# Fitting an antibody to a bacterial DUF448 domain-containing protein

This site on a bacterial DUF448 domain-containing protein posed a problem of mixed chemistry. Charged and hydrophobic side chains lay side by side on helices and loops, so an antibody had to cover greasy surface without burying charges that lacked partners.

Target sequence: MANLKKILRTCIFCKGKFEQKELLRLKCKDKKLSLYDNLGRSFYVCEACILKFQTMNEKDYKKYEKPLCKECKNKDEYVIQLKEILTDVRYSKSL

Starting antibody Fv: VH: QVQLVQSGAEVKKPGASVKVSCKAFGYTFTSHAIHWVRQAPGQGLEWVGWIEPHFGIINYAQKFQGRVTMTRDTSISTAYMELSRLRSDDTAVYYCARRVGLDWILGIWGQGTMVTVSS VL: DIQMTQSPSSVSASVGDRVTIACRASESISKFLNWYQQRPGKAPQLLIYAASNLLSGVPSRFSGSGSGTDFTLTINSLQPEDFATYYCQQSLNPTFTFGGGTKLEIK

Computed backbone of the complex, before any changes:
């Protein structure tokens, strides 16, 4: 039985639904990928997709680039930007 | 509060298999991978692998490839680690653990399951 | 895979001593190095993350430093409760490589 008090959000990569507090929350700020700063629209990535991203072959990274470009309405090296965000320890409690 | 609770101690003979369970409480089980780490008596920590329960994706340490199987049952929020063809040097405490945050930090640990392999 | 080498394997020290434990990675792991404390018969507990960040509730006598391949854990004024085994662990990727441990014993 679903808990109707829980806030569910969709992962942009797998389209799965998860509790908001369990998701990495991102935004585009000045056409650059960043962590959500409590202002404006945001989007979400689940831990499962983060693990796939960090353990998969580099040739498969293109399928992660397209959704990020769509969210930022821009073409940039968003996979590299995501890798940088995922290595920043000050976000260790956001998941 | 977030908690991982493991099955009880096991005594096995060489050549047998053991299956250890790890039940998750206090969070959405499919949101986080479960990691398995073991420690032989008087020895250090040894990472065995992880299972990601949403997709069922696994990643095993090379040493355990071919002998370890990690599974989960999302309906009861439980992860399993099975080790086959047991040897005496598989005697260890087996821990399940979960990361906290975005980093690969194991901040939540189960109580451990002692597996003893003796003839 | 990334190999983690700890030294020394054991240290004998007195209450009040300053103790330094080293950890070296086989390749750069930037600052993504964690330290765990394990008391006898207990599960490991996180002490320091990202080389130098103390987990809430960890006494200030503990400190961590380093980046790249060389890291240290320092205990500035050893207390009786600090006698335990200490492990480093790389957190650059989800393969969770641990150092061999350093056992800290009372002299």
């Amino acid at each position: 039985m679903a808990n109707l008090k829980k806030i569910l959000r969709t992962c942009i990569f797998c389209k799965g639904k998860f509790e908001q507090k369990e998701l990495l929350r991102l935004k585009c700020k000045d056409k650059k990928l960043s962590l959500y700063d409590n202002l404006g629209r945001s989007f979400y990535v689940c831990e499962a997709c983060i693990l796939k991203f960090q353990t998969m072959n580099e040739k498969d990274y293109k399928k992660y680039e397209k959704p990020l470009c769509k969210e930022c309405k821009n073409k940039d090296e968003y996979v590299i930007q995501l890798k940088e965000i995922l290595t920043d320890v000050r976000y260790s409690k956001s998941l | 509060q977030v908690q991982l609770v493991q099955s009880g101690a096991e005594v096995k003979k060489p050549g047998a298999s053991v299956k250890v369970s790890c039940k998750a409480f206090g969070y959405t089980f499919t949101s986080h991978a479960i990691h398995w780490v073991r420690q032989a008596p008087g020895q250090g920590l040894e990472w065995v692998g992880w299972i990601e329960p949403h997709f069922g994706i696994i990643n095993y340490a090379q040493k355990f490839q071919g002998r370890v199987t990690m599974t989960r049952d999302t309906s009861i929020s439980t992860a399993y680690m099975e080790l086959s063809r047991l040897r005496s040097d598989d005697t260890a405490v087996y821990y399940c653990a979960r990361r906290v945050g975005l980093d690969w930090i194991l901040g939540i640990w189960g109580q451990g399951t002692m597996v003893t392999v003796s003839s | 895979d990334i190999q983690m080498t700890q030294s020394p394997s054991s240290v004998s020290a007195s209450v009040g001593d300053r103790v330094t434990i080293a950890c070296r990675a086989s390749e750069s792991i930037s600052k993504f190095l964690n330290w765990y404390q394990q008391r006898p018969g207990k599960a490991p507990q996180l002490l320091i993350y990202a080389a130098s960040n103390l987990l809430s509730g960890v006494p200030s006598r503990f400190s961590g430093s380093g980046s790249g391949t060389d890291f240290t854990l320092t205990i500035n004024s050893l207390q009786p409760e600090d006698f335990a085994t200490y492990y480093c662990q790389q957190s650059l990727n989800p393969t969770f490589t641990f150092g061999g441990g350093t056992k800290l014993e009372i002299k």

Every structure and outcome here was computed, and none came from a measurement. Residues are numbered sequentially along each chain.

## The second heavy-chain loop and the third light-chain loop

The first step tried heavy-chain His54 to Leu, and predicted binding held steady. Histidine had rested against target Phe18. Leucine kept that contact and added target Ala48, a reasonable match for a nonpolar side chain, but heavy-chain Trp104 lost its hydrogen bond to target Gln54. The changes may have offset each other, and the starting design was retained.

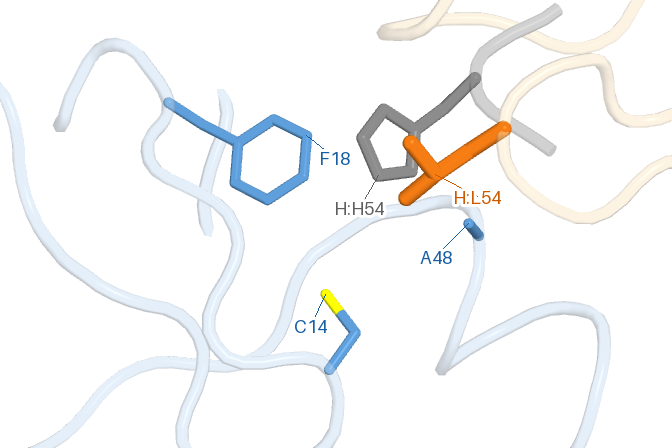
Heavy-chain His54 to Leu, with the old side chain in gray, the new one in orange, and target Cys14, Phe18 and Ala48 in blue. These views use one predicted model apiece and draw its polar contacts as dashes; some don't hold up in repeat predictions, and the text doesn't count them.

Modelled binding by the light-chain Pro94 to Val variant surpassed that of the starting design. Proline had touched target Leu51 and Thr55, whereas valine settled against target Gln54. The hydrogen bond from heavy-chain Trp104 to that glutamine again disappeared, so it was apparently dispensable. Removing the proline ring may have let the loop fit the helix better while keeping a nonpolar side chain. Valine was carried forward.

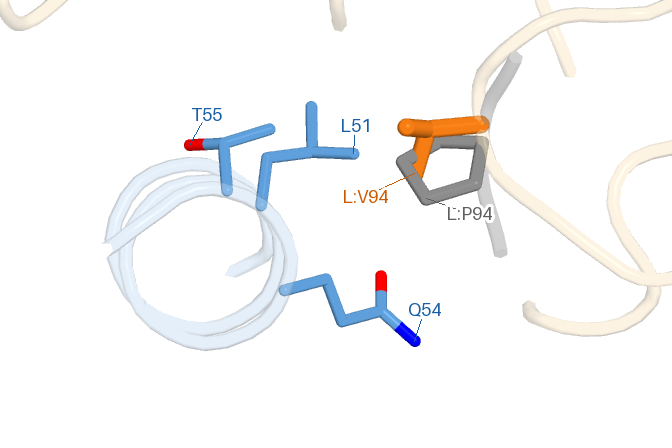
Light-chain Pro94 to Val beside target Leu51, Gln54 and Thr55.

Next, light-chain Leu92 to Asp raised predicted binding. Leucine had made no lasting contact, and aspartate only grazed target Gln54 and Arg90, while heavy-chain Trp104 gained contact with target Glu47. A negative charge near the arginine may have helped, although no salt bridge appeared and such slight contacts left the cause uncertain. Aspartate joined valine in the best design so far.

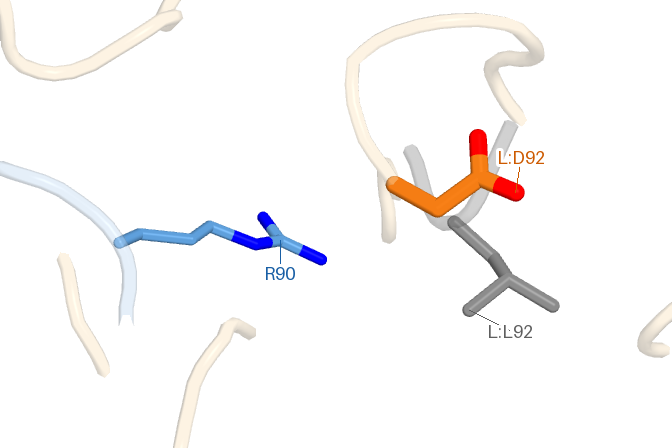
Light-chain Leu92 to Asp near target Arg90.

With light-chain Asp92 to Tyr in place, computed binding fell. Aspartate's glancing contacts gave way to a backbone hydrogen bond with target Arg90, so an added bond did not guarantee a gain. Since both leucine and tyrosine did worse, this position probably preferred aspartate's charge, its small size, or both. Aspartate stayed.

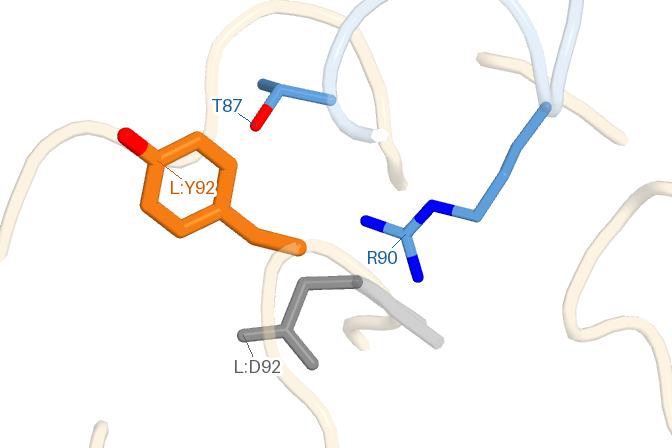
Light-chain Asp92 to Tyr with target Thr87 and Arg90.

## The second heavy-chain loop against the helix

Changing heavy-chain Phe55 to Tyr made the antibody bind worse in the model. Phenylalanine had nestled among target Cys14, Ala48, Cys49 and Lys52. Tyrosine lost the Cys14 contact, and a new one between heavy-chain Ser31 and target Phe18 did not compensate. The added hydroxyl was probably awkward in this largely nonpolar patch, and the substitution was dropped.

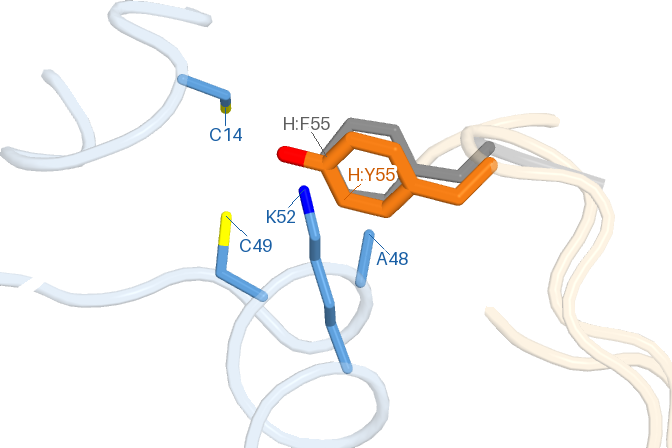
Heavy-chain Phe55 to Tyr among target Cys14, Ala48, Cys49 and Lys52.

The following step tried heavy-chain Phe55 to Leu, and predicted binding was about unchanged. Of the ring's target partners, leucine kept only Ala48, while heavy-chain Ile105 picked up target Leu95. That distant contact may have compensated, or nonpolar character may have mattered more here than aromaticity. Phenylalanine remained.

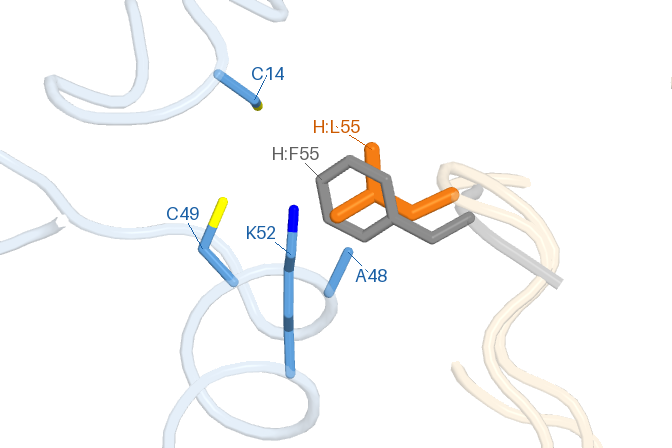
Heavy-chain Phe55 to Leu among target Cys14, Ala48, Cys49 and Lys52.

Computed binding by the heavy-chain Glu52 to Phe variant trailed far behind that of the best design so far. Glutamate had lain against target Ala48 and Leu51, but with phenylalanine the antibody could not be placed reliably, leaving no new contacts to interpret. Even beside nonpolar residues, a rigid ring may simply have lacked room. Glutamate was kept.

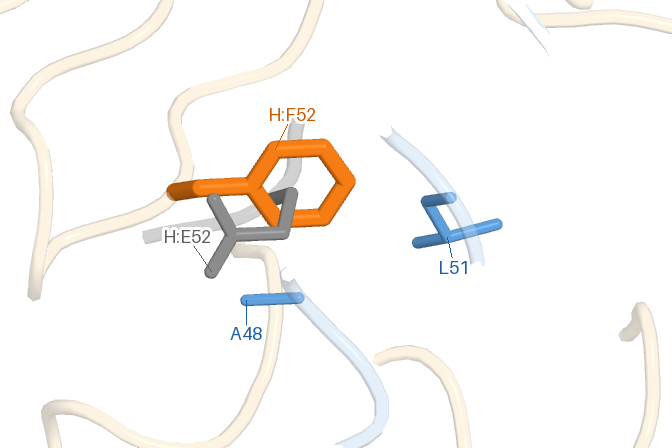
Heavy-chain Glu52 to Phe with target Ala48 and Leu51.

## Between the helix and the target's tail

In the framework, light-chain Tyr49 to Trp kept predicted binding steady. Tyrosine had just brushed target Lys93, whereas the larger indole leaned on target Tyr91 and Leu95 in the C-terminal tail. These were chemically suitable partners, and the contacts did not explain why they brought no gain. The substitution was not adopted.

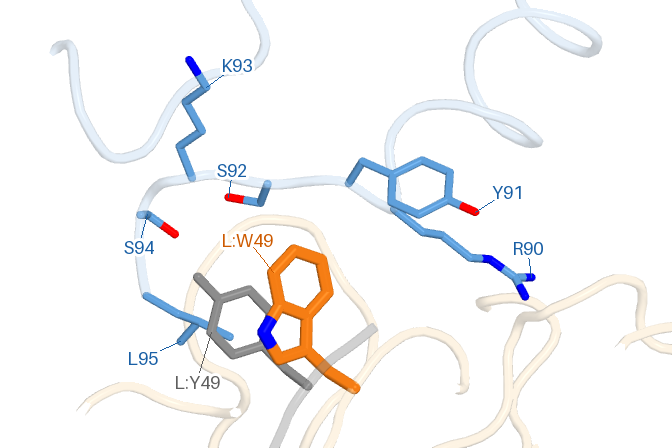
Light-chain Tyr49 to Trp alongside the target stretch from Arg90 to Leu95.

With heavy-chain Trp104 to Val in place, modelled binding stayed level. Tryptophan by then sat against target Glu47 and Ile50 on the helix. Valine instead met target Arg90 and Tyr91 and formed a hydrogen bond between its backbone and the arginine's. Heavy-chain Leu102 took over target Ile50, and light-chain Asn34 gained a hydrogen bond to target Tyr91. This looked like an even trade of contacts, and tryptophan stayed.

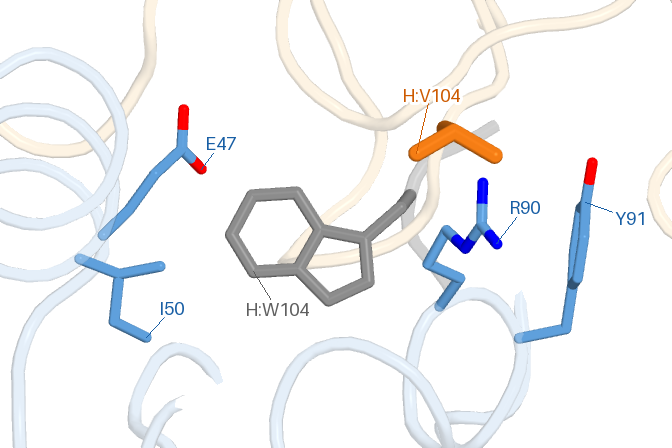
Heavy-chain Trp104 to Val with target Glu47, Ile50, Arg90 and Tyr91.

Light-chain Val94 to Thr made the antibody a weaker predicted binder. Both side chains touched target Gln54 and Thr55, but with threonine, heavy-chain Trp104 lost its contacts with target Glu47 and Ile50. Threonine has nearly valine's shape, with a hydroxyl replacing a methyl. The cost may have come from partly burying that hydroxyl or from the loosened packing nearby. Valine was retained.

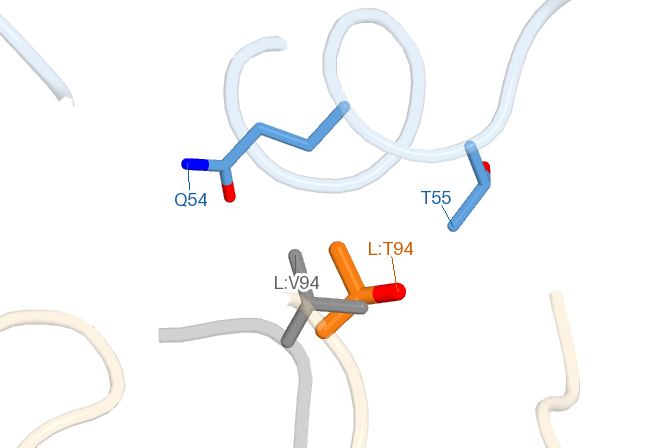
Light-chain Val94 to Thr against target Gln54 and Thr55.

## The first and third heavy-chain loops

Another step tried heavy-chain Thr30 to Leu, and computed binding hardly moved. Both residues only skimmed target Phe18, although heavy-chain Phe55 lost contact with target Cys14 in the variant. The position was probably too peripheral for extra hydrophobic surface to matter, and threonine remained.

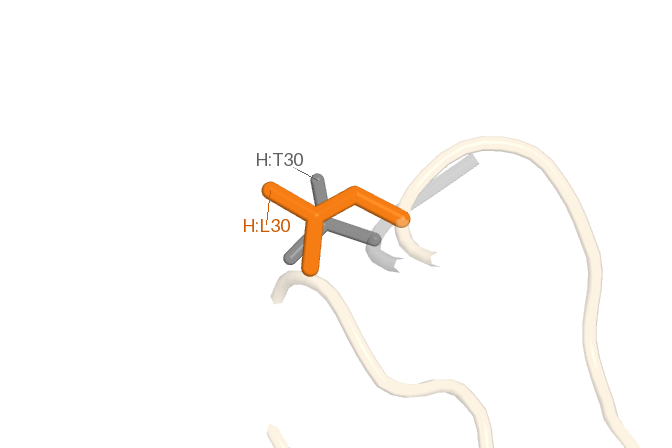
Heavy-chain Thr30 to Leu, with no target residue close enough to be drawn.

Predicted binding by the heavy-chain Asp103 to Thr variant resembled that of the best design so far. Faint contacts with target Tyr91 and Ser92 became equally faint ones with target Val89 and Ser92. The negative charge seemed to contribute little in this setting, but with nothing gained, aspartate stayed.

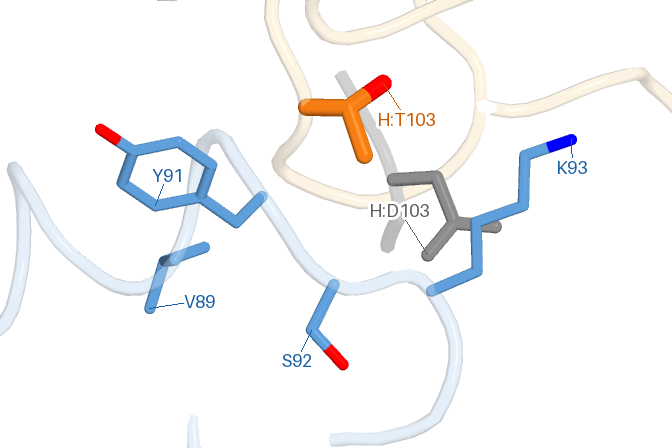
Heavy-chain Asp103 to Thr near target Val89, Tyr91, Ser92 and Lys93.

Heavy-chain Ala33 to Arg lowered modelled binding sharply. Alanine had made a backbone hydrogen bond to target Glu47, and the arginine variant yielded no trustworthy arrangement of the complex. Opposite charges attract, but that glutamate was already engaged by heavy-chain His32 and Arg99. A long, positive side chain probably crowded this network, and alanine was kept.

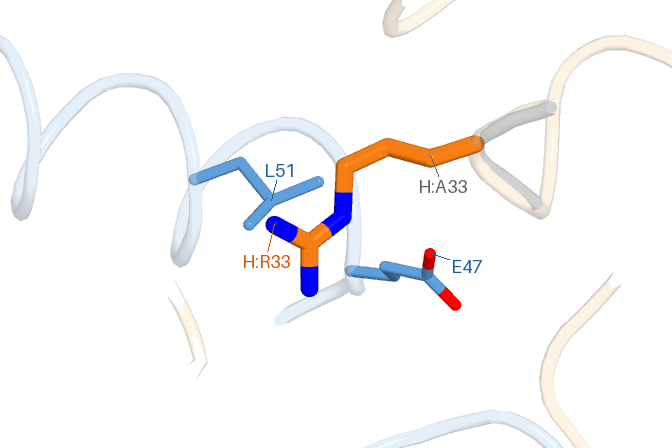
Heavy-chain Ala33 to Arg, laid onto the earlier design's pose, with target Glu47 and Leu51.

## Around target Arg90 and Tyr91

With light-chain Phe32 to Tyr in place, predicted binding stayed level. Phenylalanine had leaned on target Arg90. Tyrosine touched both Arg90 and Tyr91 and hydrogen-bonded to their backbones, while heavy-chain Trp104 lost target Ile50. The new bonds may only have repaid that loss and the cost of stripping water from the hydroxyl. Phenylalanine remained.

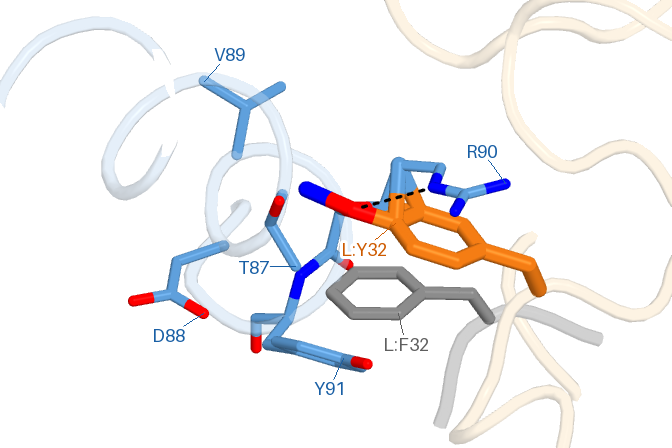
Light-chain Phe32 to Tyr alongside the target stretch from Thr87 to Tyr91.

Heavy-chain Trp104 to Pro made the antibody bind far better in the model. Contacts with target Glu47 and Ile50 gave way to packing against target Arg90 and Tyr91. Heavy-chain Leu102 reached target Glu47, and light-chain Tyr49 gained a hydrogen bond to the backbone of target Leu95. Valine had met the same tail residues without benefit, so smaller size and new partners were unlikely to be the whole explanation. Proline's ring may have held the loop in a shape suited to both helix and tail. This substitution was carried forward.

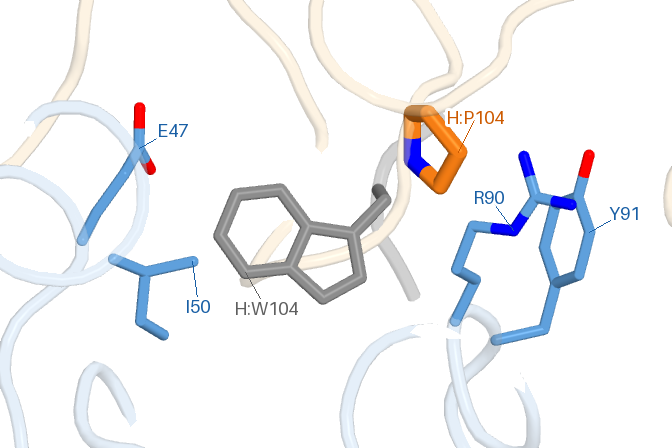
Heavy-chain Trp104 to Pro with target Glu47, Ile50, Arg90 and Tyr91.

## The whole interface

The best design overall combined light-chain Pro94 to Val, light-chain Leu92 to Asp and heavy-chain Trp104 to Pro. It was predicted to bind far better than the start, with a confidently modelled interface.

Final sequence: VH: QVQLVQSGAEVKKPGASVKVSCKAFGYTFTSHAIHWVRQAPGQGLEWVGWIEPHFGIINYAQKFQGRVTMTRDTSISTAYMELSRLRSDDTAVYYCARRVGLDPILGIWGQGTMVTVSS VL: DIQMTQSPSSVSASVGDRVTIACRASESISKFLNWYQQRPGKAPQLLIYAASNLLSGVPSRFSGSGSGTDFTLTINSLQPEDFATYYCQQSDNVTFTFGGGTKLEIK

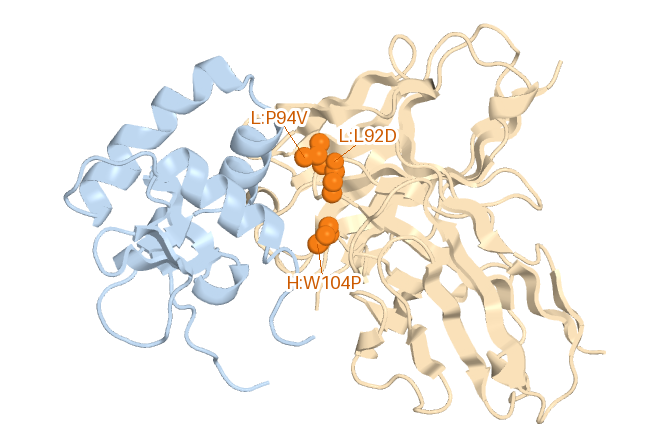
The final complex, with the target in pale blue, the antibody in pale orange, and side chains that differ from the start as orange spheres.

The predictions favored a binder that held both the helix and the tail. On the helix, target Glu47 received a salt bridge from heavy-chain Arg99 and hydrogen bonds from heavy-chain His32 and the Ala33 backbone. Heavy-chain Trp50, Glu52 and Phe55 covered the neighboring surface around target Ala48 and Leu51. Along the tail, heavy-chain Pro104 and light-chain Phe32 met target Arg90 and Tyr91, while heavy-chain Asp103 and light-chain Tyr49 hydrogen-bonded to target Ser92 and Leu95, respectively.

The preferred side chains were proline at heavy-chain 104, nonpolar phenylalanine or leucine at heavy-chain 55, a small acid at light-chain 92 and valine at light-chain 94. The predictions weighed most heavily against the bulky replacements at heavy-chain 33 and 52, and also against hydroxyls at heavy-chain 55 and light-chain 94 and tyrosine at light-chain 92. Extra contacts alone, as at light-chain 32 and 49, were not enough to improve predicted binding.